Reshaping a minibinder against a bacterial DUF4375 protein

The target is a bacterial DUF4375 domain-containing protein, possibly just one domain of it. The site is a largely helical, acidic surface with an adjoining loop.

Target sequence: MNKLDAQSVIEELEAEINNGGLDQYFTNSAGDRAHQAVRALRAVRAEHTATIIERAIAKFPNALVPGERDLRLDILEDLSPHGDLFAAEDAAFLEYRDDLAGLVAAYLERT

Starting binder, 69 residues: SEIEELAREYLPDEEQARAFLEVVREEVREHPGLSKDELKERVAARAPPIARAIGSRVLRKFVRLAMEE

The two are predicted to dock like this:
């Protein structure tokens, strides 16, 4: 995964969670790249944040988040009819125990 | 059926539930080329108080289940 793609995926994840939580992230097109987001978080060494996102992903059947949005919405209708399934993961993410901006900046500077 | 169970969960008045399911089923059958999101919006336009009360996700589930009938 190139460095600009990793930055883009992480920034999109962060923007969605800050705006409407993981429920919004998985509802919107940003959620198409959920598995890439975990890989990007690990690439920048945001291990705590990566673990939070993996816990959310584990709630999907077979821990697989469909890339196709329509199928993902069908799953969310059954898993999270009220949109509150990921409240604990949202709260954990928003603690920012990883310095996400700093880790991304360091990653972009590494060779 | 699953859609009727969903209606009982969200619409405890049996007459209201029956009328709402009729709207959902009619829209799905009359517009076979529309997406779930498009059908959801059409159903919401015909039953605004119910659509607001149950929310967008549950409304889309009603559409999905009706399409699966």
């Amino acid at each position: 995964m190139n460095k600009l793609d990793a930055q883009s995926v992480i920034e999109e994840l962060e923007a969605e969670i800050n705006n409407g939580g993981l429920d919004q992230y998985f509802t919107n097109s940003a959620g198409d790249r959920a598995h890439q987001a975990v890989r990007a978080l690990r690439a920048v060494r945001a291990e705590h944040t990566a673990t939070i996102i993996e816990r959310a992903i584990a709630k999907f059947p077979n821990a697989l988040v469909p890339g196709e949005r329509d199928l993902r919405l069908d799953i969310l209708e059954d898993l999270s009819p009220h949109g509150d399934l990921f409240a604990a993961e949202d709260a954990a993410f928003l603690e920012y125990r990883d310095d996400l901006a700093g880790l991304v900046a360091a990653y972009l500077e590494r060779t | 059926s699953e859609i009727e169970e969903l209606a009982r969960e969200y619409l405890p008045d049996e007459e209201q539930a029956r009328a709402f399911l009729e709207v959902v089923r009619e829209e799905v059958r009359e517009h076979p080329g529309l997406s779930k999101d498009e059908l959801k919006e059409r159903v919401a336009a015909r039953a605004p108080p119910i659509a607001r009360a149950i929310g967008s996700r549950v409304l889309r589930k009603f559409v999905r289940l009706a399409m699966e009938e």

Every structure and every effect on binding described here comes from computation rather than experiment.

At the start, the binder's fifth helix presents Arg57, Arg60, Lys61 and Arg64 to the target's carboxylates. From its third helix, Lys36 pairs with target Asp70 and Asp74, and Asp37 with target Arg69. Its first helix brings Tyr10 against target His82.

The first design puts phenylalanine in place of binder Tyr10 and valine in place of Leu59, and predicted affinity moves upward. The ring still rests on target His82 but gives up its hydrogen bond, while position 59 has no lasting target contact either way. The contacts do not explain the gain. Both swaps enter the working design.

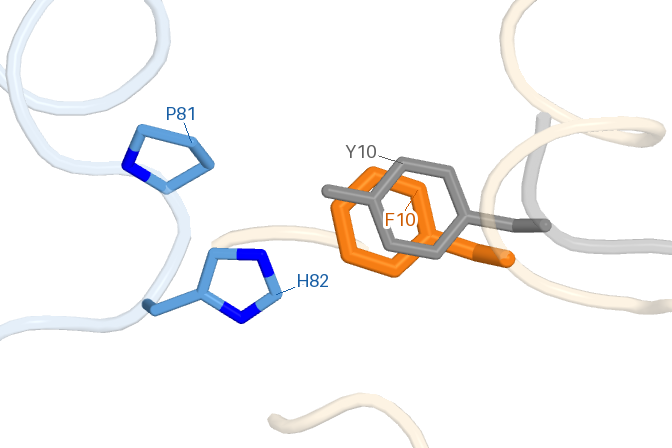
Phenylalanine in place of Tyr10 near target Pro81 and His82, with the old side chain gray, the new one orange and target residues blue. Throughout, dashed lines are the polar contacts of just the one model drawn; the discussion ignores those that don't recur across predictions.

Introducing aspartate in place of Leu34 and valine in place of Ile50 is predicted to lower binding sharply. Neither original residue holds on to the target, yet the complex can no longer be modelled reliably. The cause may be internal, perhaps a charge unsettling the binder loop that carries Leu34.

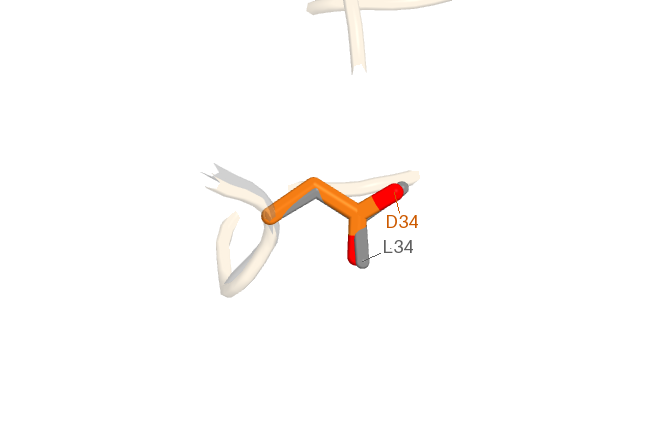
Aspartate in place of Leu34, laid onto the earlier pose, with no target residue close enough to draw.

A design with glutamate in place of both Lys36 and Asp37, aspartate in place of Arg57 and arginine in place of Lys61 is classed by prediction as strongly affinity-reducing. No convincing bound arrangement emerges. Lys36 normally pairs with target Asp70 and Asp74, and Arg57 with target Asp23, so the charge reversals plausibly turn attraction into repulsion, though the milder swaps may contribute.

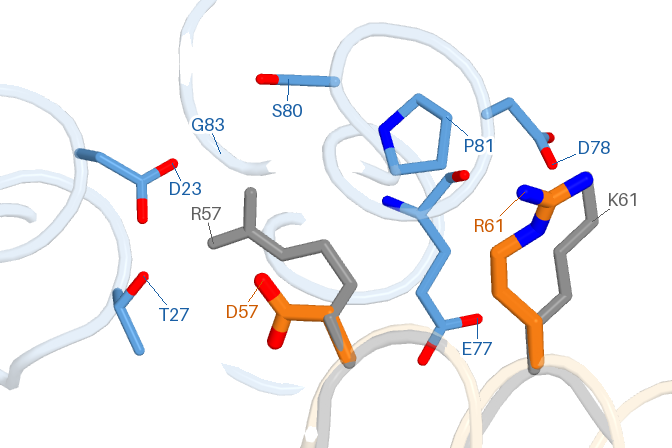
Aspartate in place of Arg57 and arginine in place of Lys61, laid onto the earlier pose near target Asp23, Thr27, Glu77 and Asp78.

With leucine in place of Val58 and glycine in place of Arg60, binding is expected to fall far below that of the working design. Val58 only grazes target Pro81, but Arg60 forms salt bridges with target Asp70, Asp74 and Glu77. Glycine cannot supply these and may also loosen the helix, although the variant's placement is too uncertain to show it.

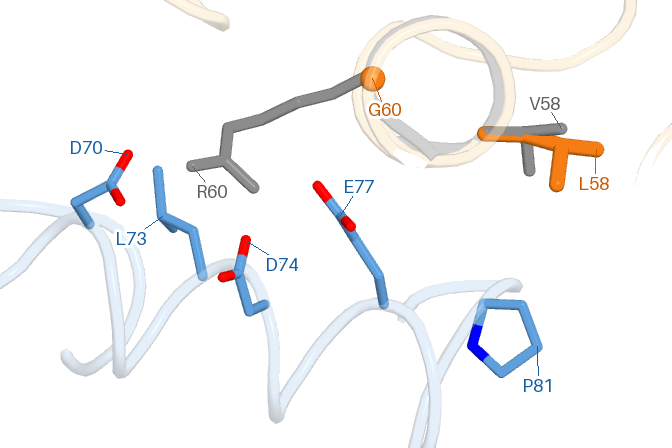
Glycine in place of Arg60 and leucine in place of Val58, laid onto the earlier pose near target Asp70, Asp74, Glu77 and Pro81.

Arginine in place of Glu22, glutamine in place of Glu38, valine in place of Ile50 and proline in place of Ser56 together make a tighter binder in the prediction. None of these positions steadily touches the target, before or after. A less negative binder may suit this acidic site, but no swap is isolated. Valine at 50 is tolerated here, which points to Asp34 as the likelier problem earlier. All four swaps carry forward.

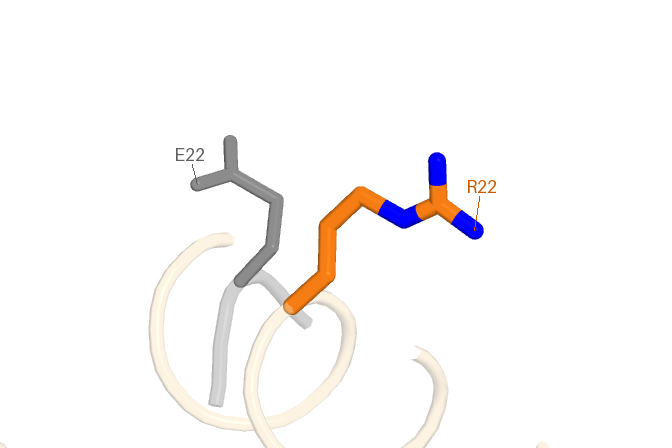
Arginine in place of Glu22, with no target residue within drawing range.

With arginine in place of Phe10 and tyrosine in place of Lys36, computed affinity moves steeply downward. The binder finds no dependable position. Phe10 ordinarily lies against target Pro81 and His82, a fit that arginine may disturb, and neutral tyrosine cannot reproduce the salt bridges from Lys36 to target Asp70 and Asp74.

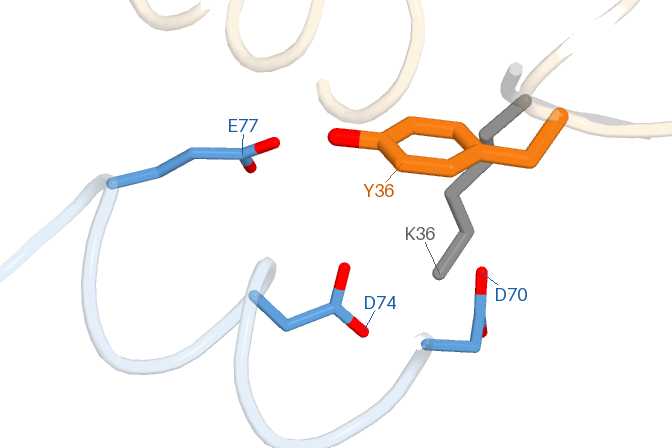
Tyrosine in place of Lys36, laid onto the earlier pose beside target Asp70, Asp74 and Glu77.

Introducing alanine in place of Asp37, glutamine in place of Arg57, tyrosine in place of Arg60 and arginine in place of Lys61 greatly lowers predicted binding. Ala37 leans on target Arg69, Gln57 hydrogen-bonds to target Asp23, Tyr60 to target Asp74 and the Asp70 backbone, and Arg61 to the target's Pro81 backbone. But the salt bridges at all these positions are gone, as are the one from binder Lys36 to target Asp70 and the contact of Phe10 with target His82. New hydrogen bonds, including one from binder Lys40 to target Asn28, apparently cannot make up for the lost charge pairing.

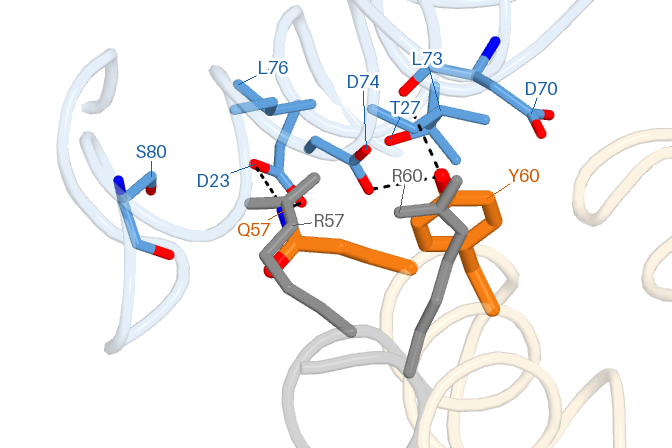
Glutamine in place of Arg57 and tyrosine in place of Arg60, near target Asp23, Thr27, Asp70, Leu73 and Asp74.

Tryptophan in place of Glu9, leucine in place of Phe10, methionine in place of Lys36 and tyrosine in place of Lys61 give a design modelled as strongly affinity-reducing. Its contacts cannot be read with confidence. Removing the lysines that pair with target Asp70, Asp74 and Asp78 is a plausible cause, though the swaps beside target His82 could also matter.

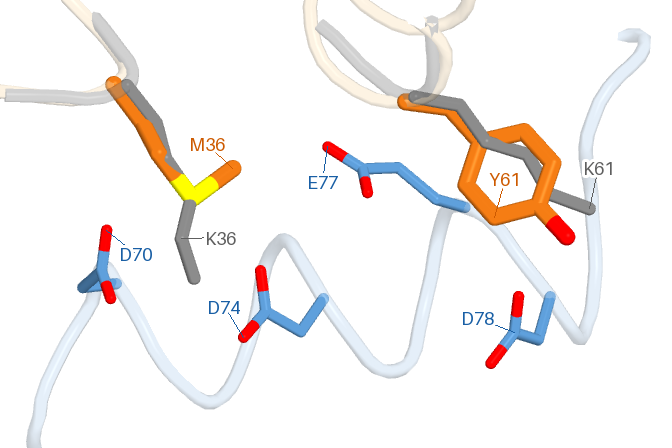
Tyrosine in place of Lys61 and methionine in place of Lys36, laid onto the earlier pose near target Asp70, Asp74, Glu77 and Asp78.

Once arginine stands in place of Glu9, tyrosine in place of Phe10, leucine in place of Asp37 and arginine in place of Lys61, binding is expected to decrease greatly. The docking becomes uncertain. Tyrosine merely restores the starting residue, whereas leucine removes the charged partner of target Arg69. The binder also becomes more positive, so net charge alone seems a poor guide.

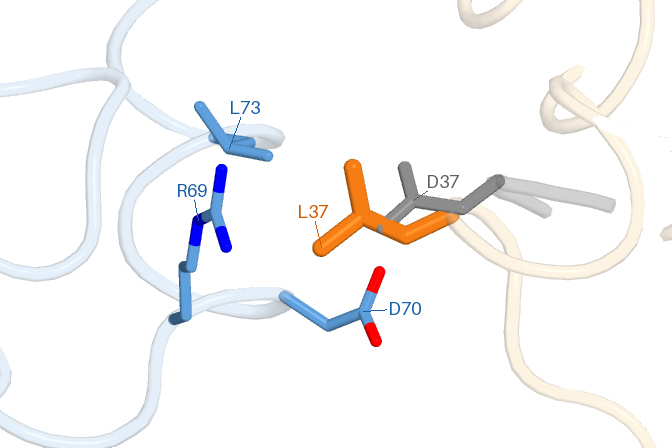
Leucine in place of Asp37, near target Arg69, Asp70 and Leu73.

Isoleucine in place of Glu9 and phenylalanine in place of Arg60 are predicted to make a much looser binder. No trustworthy complex results. Glu9 only brushes target His82, so suspicion falls on position 60, where a ring might cover target Leu73 but cannot pair with the surrounding carboxylates.

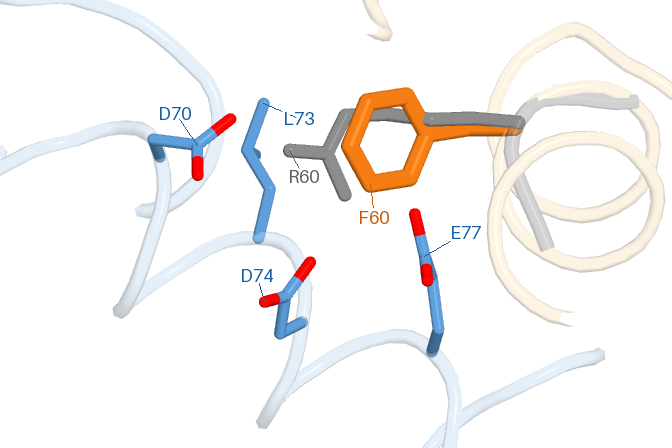
Phenylalanine in place of Arg60, laid onto the earlier pose among target Asp70, Leu73, Asp74 and Glu77.

With serine in place of Phe10 and histidine in place of Arg64, modelled affinity drops a long way. The binding geometry is left unresolved. Arg64 normally bridges target Asp74, Glu77 and Asp78, which the shorter, mostly neutral histidine probably cannot do. Serine also removes the ring beside the target's loop.

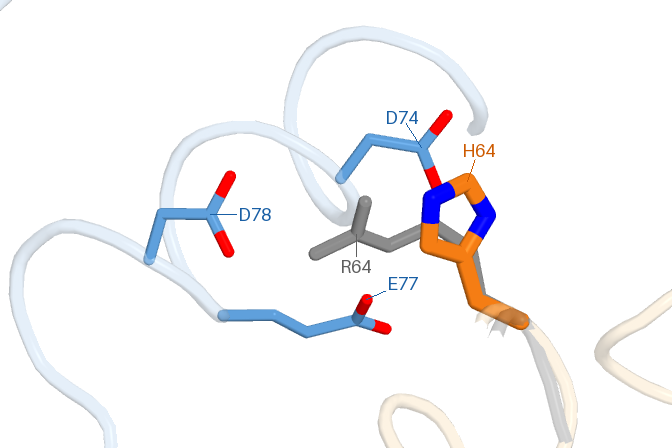
Histidine in place of Arg64, laid onto the earlier pose near target Asp74, Glu77 and Asp78.

Introducing phenylalanine in place of Glu9 and glutamate in place of Phe10 leaves predicted binding about the same. Phe9 makes no persistent target contact, while Glu10 hydrogen-bonds to target His82, replacing the ring's contact with it and Pro81. A ring at position 10 therefore seems dispensable, at least in this pairing. The working design stays as it is.

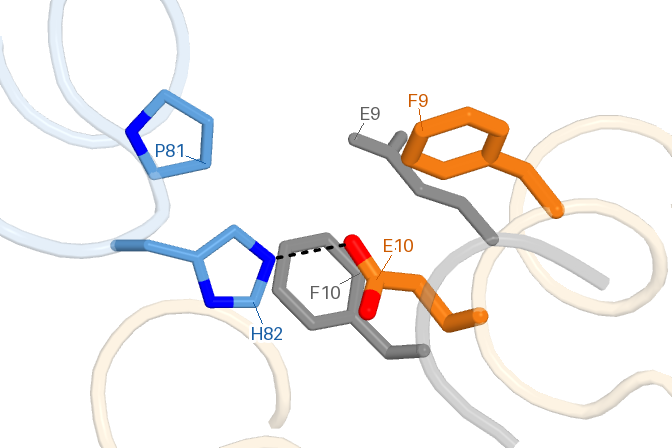
Glutamate in place of Phe10 and phenylalanine in place of Glu9, with target Pro81 and His82.

Arginine in place of Glu9 with methionine in place of Lys61 is computed to be strongly affinity-reducing. The binder cannot be placed with any assurance. Methionine might lie against target Glu77 as lysine does, but cannot keep the salt bridge to target Asp78. Arg9 may share the blame, as both designs carrying it fare badly.

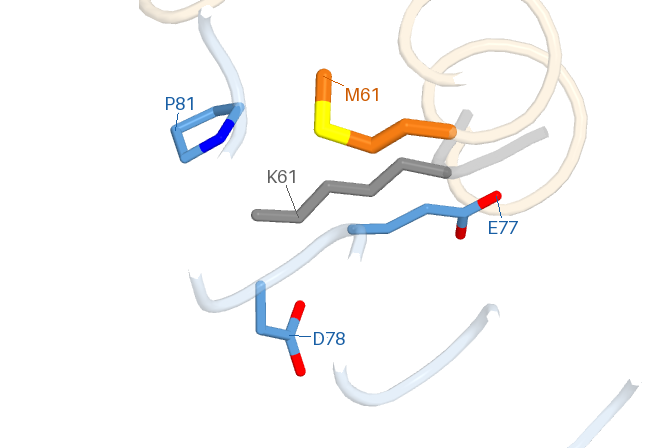
Methionine in place of Lys61, near target Glu77, Asp78 and Pro81.

With valine in place of Phe10, leucine in place of Asp37, alanine in place of Val58 and lysine in place of Arg64, expected binding falls far below that of the working design. No clear binding mode appears. Target Arg69 would lose its partner, and smaller side chains would cover less of target Pro81. Lysine keeps the charge at 64 but may not span the acids as arginine's broad guanidinium group does.

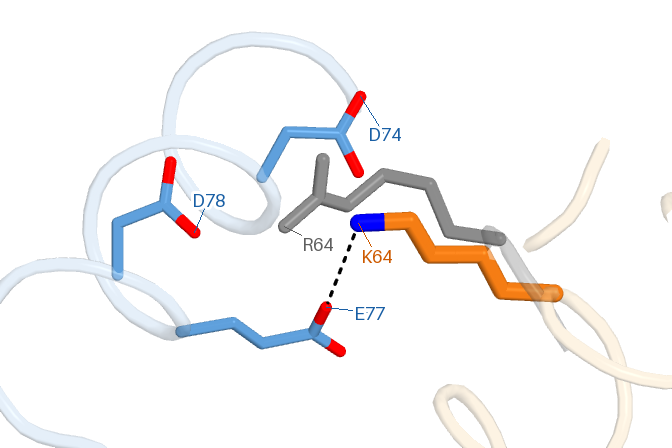
Lysine in place of Arg64, near target Asp74, Glu77 and Asp78.

Tryptophan in place of Asp37 and tyrosine in place of Arg57 make what is modelled as a far looser binder. Its orientation is in doubt. Arg57 ordinarily pairs with target Asp23, hydrogen-bonds to target Thr27 and the Ser80 backbone, and lies along target Leu76, Glu77 and Pro81. A rigid, neutral ring probably cannot do all that, and tryptophan forfeits the salt bridge to target Arg69.

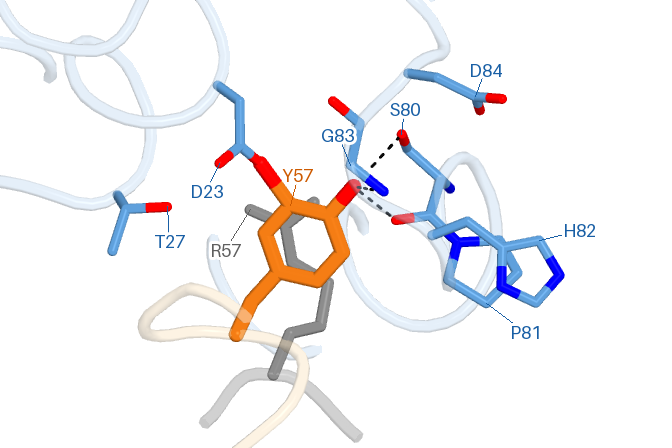
Tyrosine in place of Arg57, near target Asp23, Thr27, Ser80 and Pro81.

With leucine in place of Ala7 and glutamine in place of Glu68, predicted affinity moves upward. Neither position engages the target steadily in either form, so the contacts offer no direct explanation. Leucine may fill out the binder's own packing, and glutamine may ease repulsion from the acidic site. Both swaps are kept.

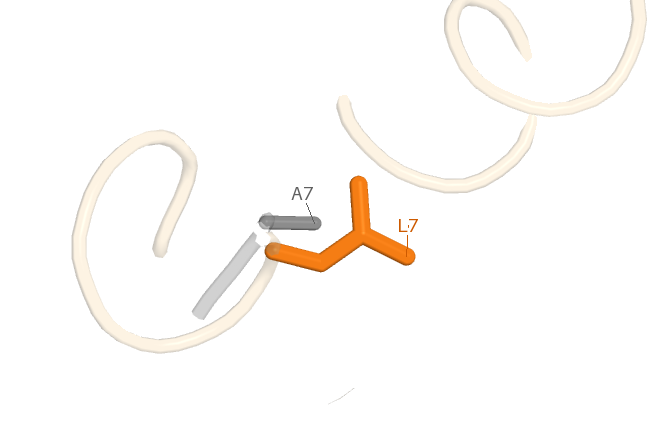
Leucine in place of Ala7, with no target residue near enough to show.

That design is the best overall, with a confidently modelled interface and far better predicted binding than the start. It carries Leu7, Phe10, Arg22, Gln38, Val50, Pro56, Val59 and Gln68.

Final sequence: SEIEELLREFLPDEEQARAFLRVVREEVREHPGLSKDQLKERVAARAPPVARAIGPRVVRKFVRLAMQE

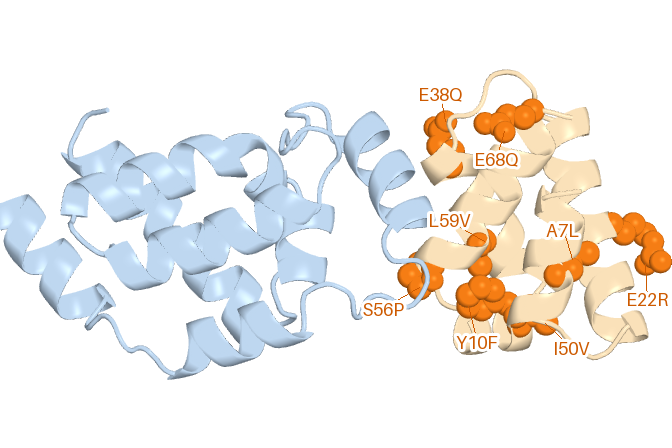
The whole final complex, with the target pale blue, the binder pale orange and side chains that differ from the start as orange spheres.

The predictions favor a binder that meets this target's charges in specific places. They favor arginine at 57, reaching target Asp23, Thr27 and Ser80, and at 60 and 64, along the target's acidic stripe of Asp70, Asp74, Glu77 and Asp78. Lysines at 36 and 61 flank that stripe, and aspartate at 37 answers target Arg69. Each of these was only changed alongside other swaps, so its individual importance is inferred. There is some latitude beside target His82, where binder Glu9 and Phe10 finally supply a hydrogen bond and packing, and where exchanging them is roughly neutral.

Designs that neutralize or reverse the paired charges all fare much worse in prediction, so aromatic, aliphatic or neutral polar replacements there are best avoided, as probably is aspartate at 34. The predicted gains come from keeping that network intact and making swaps mostly away from the interface, including the removal of glutamates that have no target partner.